Mutating a nanobody against a DUF2007 domain-containing protein

The target was a DUF2007 domain-containing protein from Eubacteriales: MTQYCNRCCLPFDGECCPVCGRKNAKQIGPNDLCFLTEKEQLWSGMLADVLNQQKIPFVQKNVFGAGMAMKIGLMNERIRFYVFYGHLAEAKMIVDELFSPLSEE

The starting nanobody, numbered sequentially along the chain, was: QVQLQESGGGLVQPGGSLRLSCIASGRITRNFMFGWFRQVPGKERTFVSGIRLSSGRTYYVNSVKGRFTISRDRAKNTVYLQMNSLKPEDTAVYYCAANDLRYDEDYWGQGTQVTVSS

Structure prediction before any mutation:
């Protein structure tokens, strides 16, 4: 039975969220917002464009490095994407098609 | 190490056309993705178009779809952006970028100005 951690936005199996360790998760539903991927701002627009064309609702959040100065020009801004669980499998396939390197030998 | 050099910017009238070029030096593999981005002063750089070299698939922001075409010339290690039916809102500095998908490593050009003015 797949559980949902609303603090980490993660589906998981087992008793505890693998990221935060919390036990009192709910059973996941199709409208639970799930973490999809994190990309540098540079290429995040490509993913946003494809998700929009496929009519997949999503949320973006900017992420800055914890404890690091973000205005030095040495850090790239990163974007986290979230989609509803009902779209997660489809959205993961889109991410893989866009960004996975060829691994074939 | 990959280096990128843009060219082809300039001043055009609304409805005009430009072709931007991005010449890459260094080893470019099939696991590279190239893109064009643009920046208006005071705003963040935004995605315009991209191409994944392994598949040849192309991507466009909605506002340029049907007007802009990204392409590549494998022999010249060059990526192009053909910009047709230009509008004043297309005015920006255009940057070429590349990402080596195996290492998630970005490379940037220096930018080329495109100005669409009546």
């Amino acid at each position: 039975m797949t559980q949902y951690c609303n603090r980490c936005c993660l589906p998981f199996d087992g008793e505890c969220c693998p990221v935060c360790g919390r036990k009192n998760a709910k059973q996941i539903g199709p409208n639970d917002l799930c973490f999809l991927t994190e990309k540098e701002q540079l290429w995040s627009g490509m993913l946003a464009d494809v998700l929009n064309q496929q009519k997949i609702p999503f949320v973006q959040k900017n992420v800055f490095g914890a404890g690091m100065a973000m205005k030095i020009g040495l850090m790239n801004e990163r974007i986290r994407f979230y989609v509803f669980y009902g779209h997660l499998a489809e959205a993961k396939m889109i991410v893989d098609e866009l960004f996975s390197p060829l691994s074939e030998e | 190490q990959v280096q990128l050099q843009e060219s082809g910017g300039g001043l055009v009238q609304p409805g005009g056309s430009l072709r931007l070029s991005c010449i890459a030096s260094g080893r470019i593999t099939r696991n590279f993705m190239f893109g064009w981005f643009r920046q208006v002063p005071g705003k963040e750089r935004t995605f315009v178009s991209g191409i994944r070299l392994s598949s040849g698939r192309t991507y466009y922001v909605n506002s340029v779809k049907g007007r802009f075409t990204i392409s590549r010339d494998r022999a010249k290690n060059t990526v192009y952006l053909q910009m047709n039916s230009l509008k004043p809102e297309d005015t920006a500095v255009y940057y070429c970028a590349a990402n080596d998908l195996r290492y998630d490593e970005d490379y940037w050009g220096q930018g080329t100005q495109v100005t669409v003015s009546s």

All structures and binding effects here were computed predictions, not experimental measurements.

Carrying G35Y and L101T, the binder was predicted to bind far worse than the starting design, which remained the parent. In CDR1, G35 had grazed target W43, while L101 in CDR3 had rested on target F99 and P101. The mutant could not be placed reliably, so crowding by tyrosine was only a possible cause.

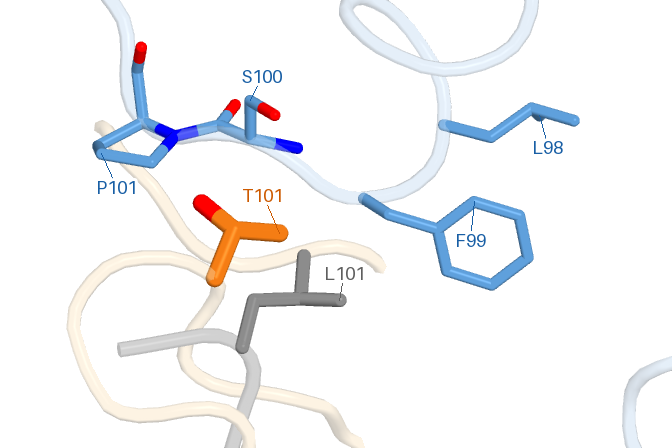
L101T beside target F99 and P101, with the old side chain gray, the new one orange and target residues blue. Here and below, any dashes link polar atoms that lie close in one sampled model; a bond that most other predictions lack is treated as absent in the text.

The predicted effect of M33L with R52K was neutral, and neither was kept. Leucine in CDR1 covered target W43, M46 and F99 as methionine had. Lysine in CDR2 retained hydrogen bonds to the target backbone at E97 and S100, though not at L98.

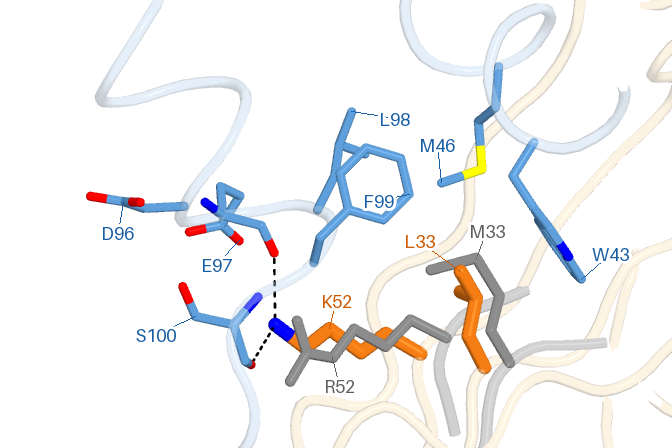
R52K and M33L with target W43, M46 and E97 to S100.

Predicted affinity was severely compromised by Y59L with L101V. Y59 in CDR2 had lain against target M46, V50 and L98. Both replacements were smaller and may have left hydrophobic surface uncovered, but no dependable model of the complex emerged.

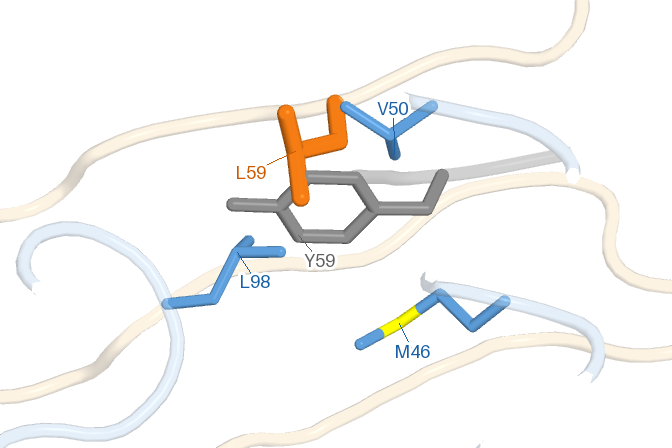
Y59L beside target M46, V50 and L98.

Pairing M33L with N99M helped predicted binding, and this mutant became the parent. L33 preserved the old contacts, and M99 in CDR3 met target W43 as asparagine had. A nonpolar side chain plausibly suited the indole better, although N99M was never tested alone.

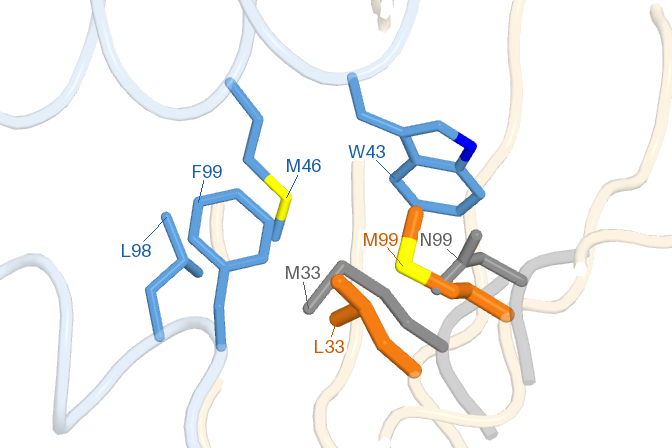
M33L and N99M with target W43, M46 and F99.

With N31Y and G35E, both in CDR1, modelled binding was greatly impaired relative to the parent. Tyrosine gave up N31's contacts with target P101 and L102, including a backbone hydrogen bond. Glutamate pressed against target W43 and M46, probably a poor environment for a charge.

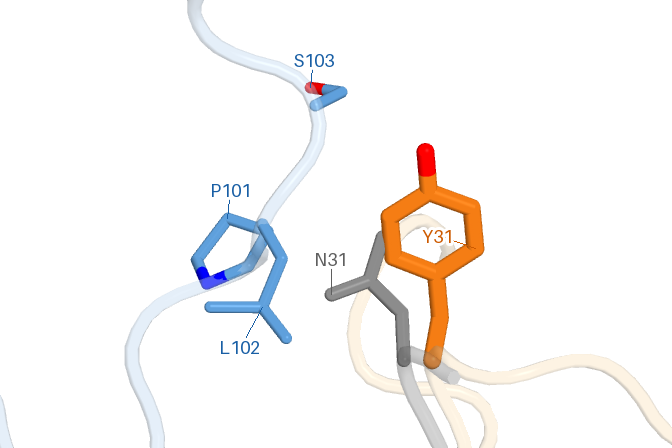
N31Y near target P101, L102 and S103.

The combination of G35T, Y59N, L101G and R102Q was strongly unfavorable in the prediction, with no trustworthy placement on the target. It removed the hydrophobic side chains at binder positions 59 and 101, along with the CDR3 arginine that had formed a salt bridge to target E104.

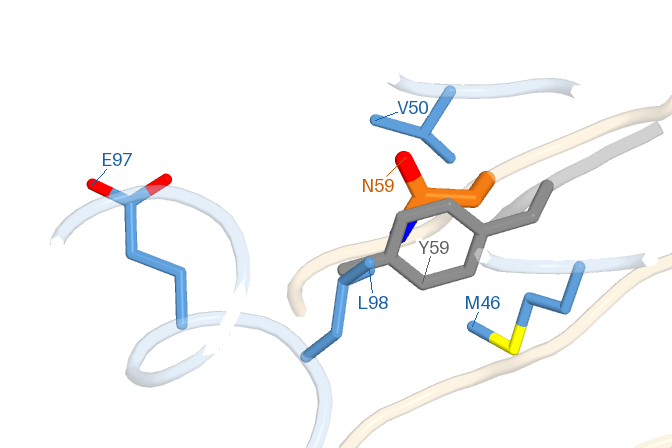
Y59N beside target M46, V50 and L98.

For L33Y, A97S, L101R and R102Y, expected affinity was compromised. Y33 and R101 gained hydrogen bonds to the target backbone, and S97 in CDR3 gained one to target W43. These apparently did not repay the losses, which included R102's salt bridge and binder D106's hydrogen bond to target W43.

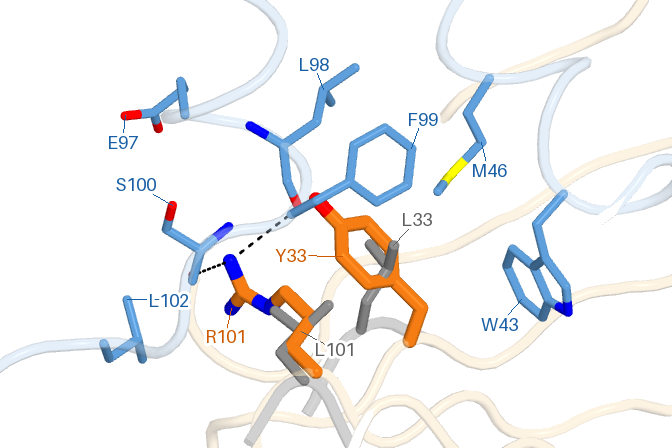
L33Y and L101R with target W43, M46 and L98 to S100.

Together, R57K and D106S helped computed binding and were carried forward. K57 in CDR2 maintained the salt bridge to target E97. In CDR3, D106 had hydrogen-bonded to target W43 while sitting near the like charge of target E40. Serine bonded to both, so relief of repulsion seemed a likely contribution.

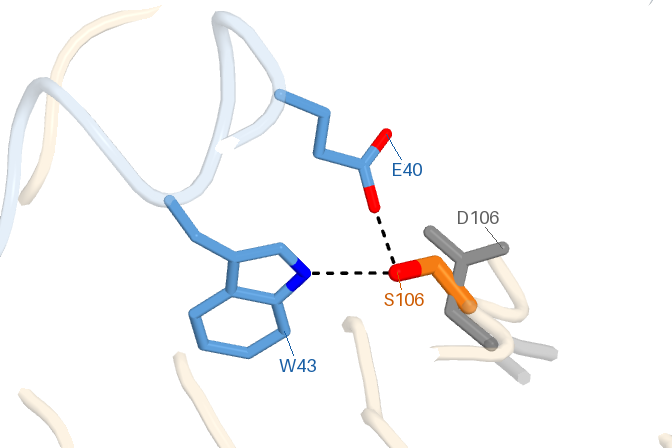
D106S with target E40 and W43.

Bearing G50M and R52Y in CDR2, the binder was predicted to be far weaker than its new parent. M50 reached target M46, but binder L33 lost contact with target M46 and F99, and Y52 lacked the backbone hydrogen bond to target S100. The added bulk may have displaced existing packing.

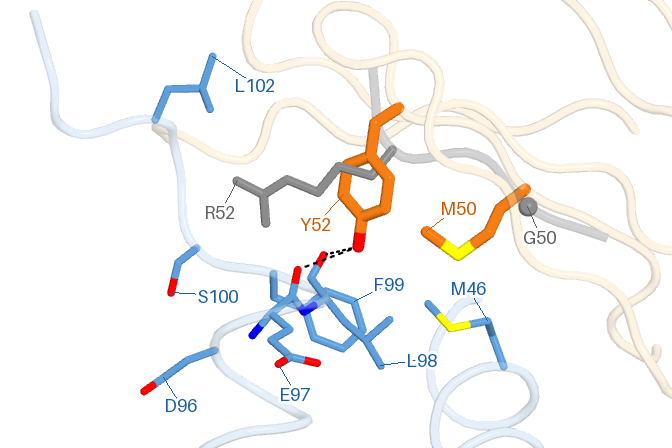
R52Y and G50M with target M46 and E97 to S100.

The modelled effect of N31L with K57L was unfavorable. Both leucines still touched the target, but their side chains could supply neither the hydrogen bond to target L102 nor the salt bridge to target E97. This suggested that these sites needed polar chemistry.

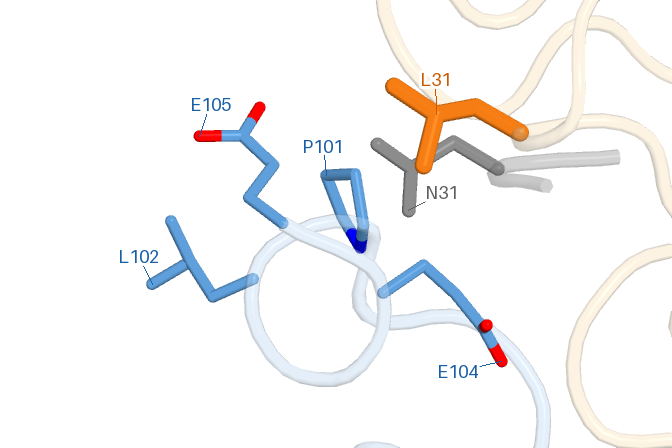
N31L near target P101, L102 and E104.

With R30L, S55T, M99Y and D100H, predicted affinity was essentially unaltered, and the parent stayed. Y99 lay against target W43 and F99, as M99 by then did. H100 gained a hydrogen bond to target E105, while L30 largely let go of target L102 and binder S106 lost its bond to target E40. T55 made no lasting contact. Gains and losses may have cancelled.

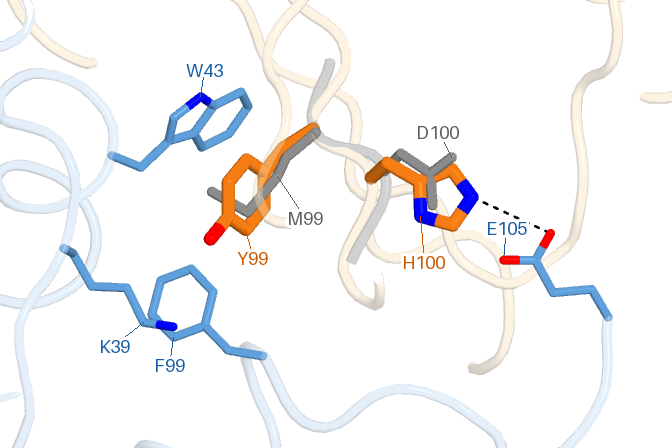
M99Y and D100H with target W43, F99 and E105.

Introducing R52W and A97I hurt predicted binding badly. Tryptophan held the target backbone at L98 but lost arginine's bonds to E97 and S100. Isoleucine added contact with target L42 beside W43, though its branched side chain may have fitted poorly.

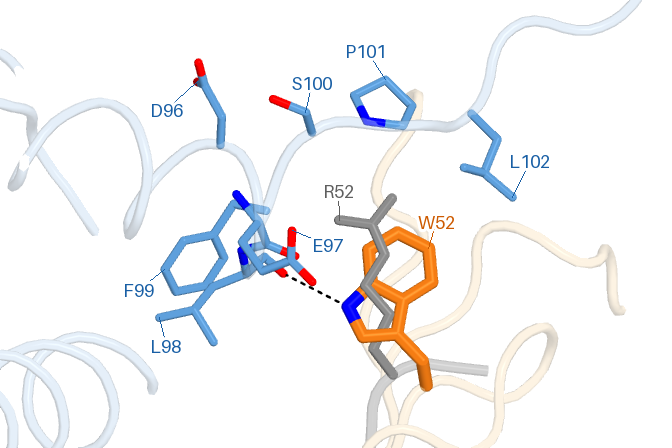
R52W beside target D96 to L102.

Carrying T29N and M99W, the binder was expected to bind less well than the parent. Position 29 in CDR1 stayed off the target, and W99 still met target W43 and F99. Framework contacts with target D49 and Q53 disappeared, as did binder L101's with target P101, so the larger ring perhaps shifted the binder.

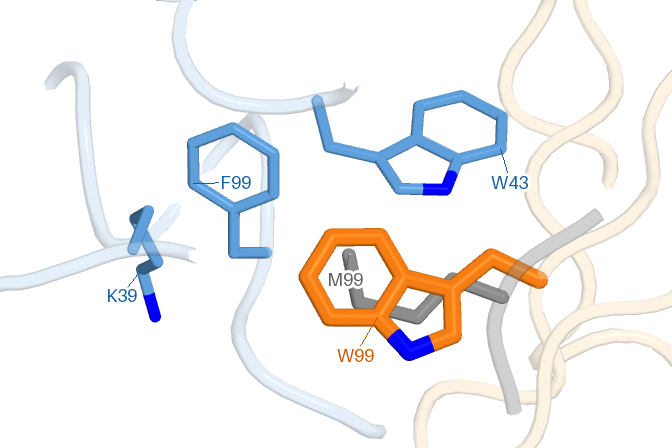
M99W with target K39, W43 and F99.

G50Y with Y59F had an unfavorable effect on computed binding. Y50 took over target M46 and L98, previously Y59's partners, while F59 moved to target D49, V50 and Q53. Binder L33 lost target M46, and framework E44 lost its hydrogen bond to target Q41, suggesting a costly rearrangement.

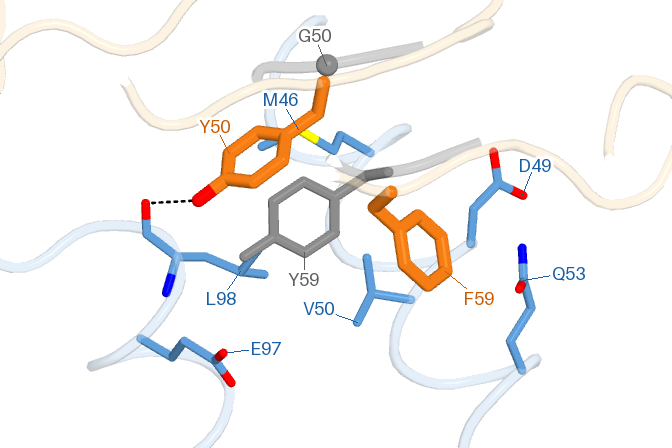
Y59F and G50Y with target M46, D49, V50, Q53 and L98.

Modelled affinity for L33Q with Y59S was compromised. Glutamine traded contact with target F99 for a backbone hydrogen bond at target L98, and serine touched only target M46. Polar side chains seemed poor cover for this hydrophobic patch.

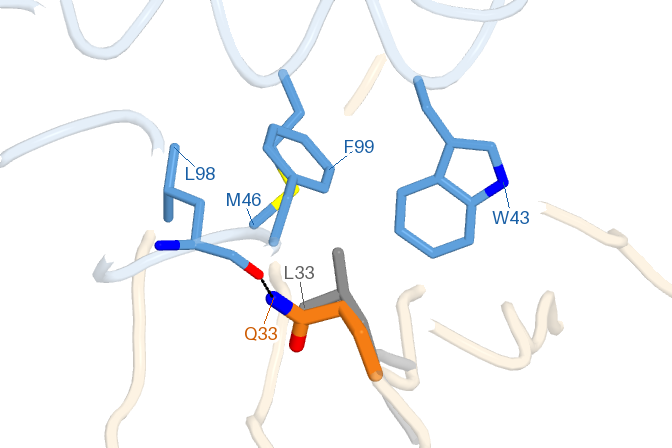
L33Q with target W43, M46, L98 and F99.

When K57N and L101F were evaluated, they hurt predicted binding severely. Asparagine reduced the salt bridge with target E97 to a hydrogen bond. Phenylalanine extended to target L98, but binder F47 and N62 lost target D49 and Q53. Either the missing charge or the added bulk could have been responsible.

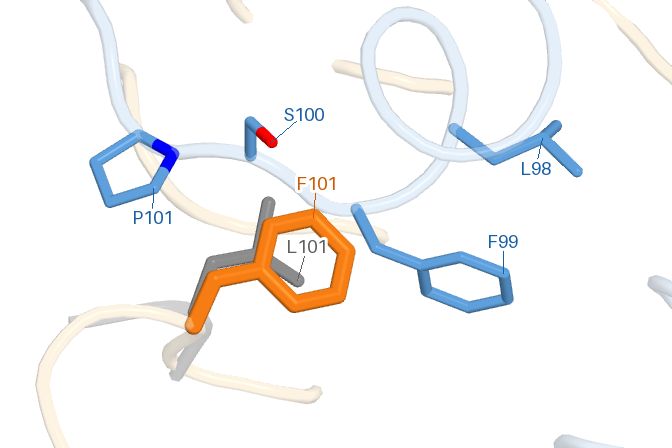
L101F beside target L98, F99 and P101.

With S54N and S106T, the binder was impaired in predicted binding. In CDR2, N54 lost serine's contact with target L102. T106 kept the hydrogen bonds to target E40 and W43 and added packing against the indole, while binder F47 slipped off target D49. The contacts did not settle which mutation mattered.

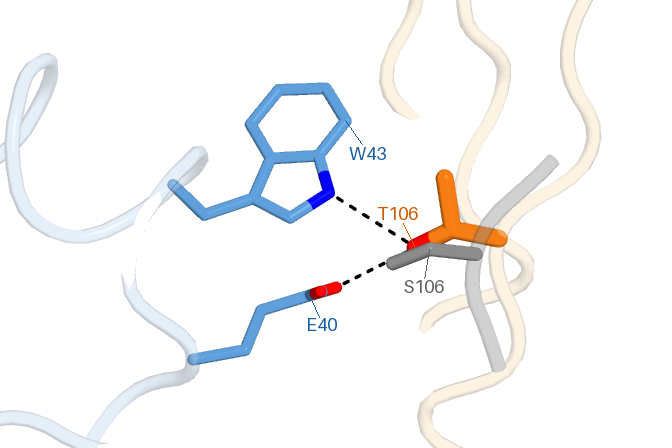
S106T with target E40 and W43.

The predicted effect of R30D, R52K, D100E and D104E was favorable, and all were kept. K52 hydrogen-bonded to the target backbone at D96, E97 and S100, at the end of a helix, where exposed carbonyls generally suit a positive charge. In CDR3, binder E104 formed a salt bridge with target K39, replacing D104's with target R78. D30 only brushed target L102, and E100 made no lasting contact. No single mutation could be credited.

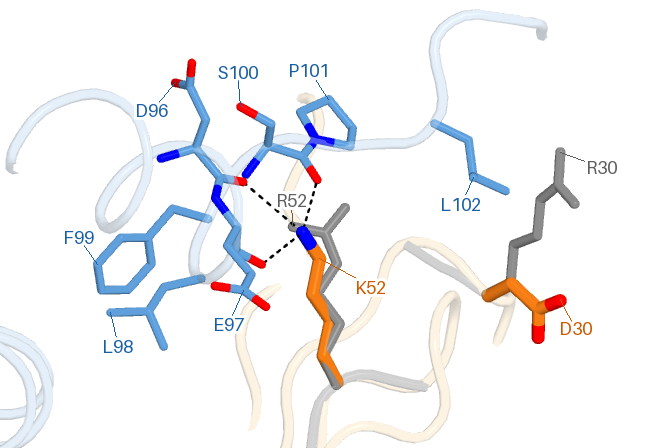
R52K and R30D with target D96, E97, S100 and L102.

This mutant was the best overall and was predicted to bind far better than the start, with a confidently modelled interface. It carried R30D, M33L, R52K, R57K, N99M, D100E, D104E and D106S: QVQLQESGGGLVQPGGSLRLSCIASGRITDNFLFGWFRQVPGKERTFVSGIKLSSGKTYYVNSVKGRFTISRDRAKNTVYLQMNSLKPEDTAVYYCAAMELRYEESYWGQGTQVTVSS

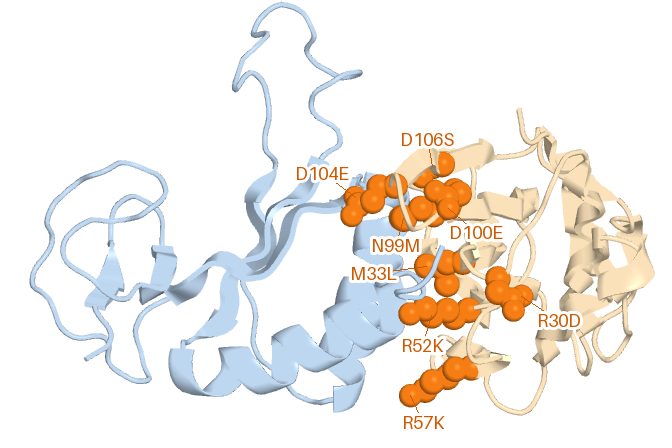
The whole final complex, with the target pale blue, the binder pale orange and side chains that differ from the start as orange spheres.

The predictions favored hydrophobic cover for target L42, W43, M46, L98 and F99, supplied by binder L33, Y59, A97, M99 and L101 with framework F37 and F47. Around this core they favored specific polar groups on the binder: a flexible, positive donor at 52 for the target backbone, a positive charge at 57 for target E97, asparagine at 31 for target L102, a small neutral hydroxyl at 106 for target E40 and W43, and an acid at 104 near target K39.

They disfavored mutants that replaced binder G35 or G50, put an aromatic ring at 52 or tryptophan at 99, made 33 more polar, removed the charge at 57, or exchanged Y59 or L101. Because mutations always came in groups, these preferences remained inferences, but the designs that fared best kept the hydrophobic fit and adjusted the charges and hydrogen bonds around it.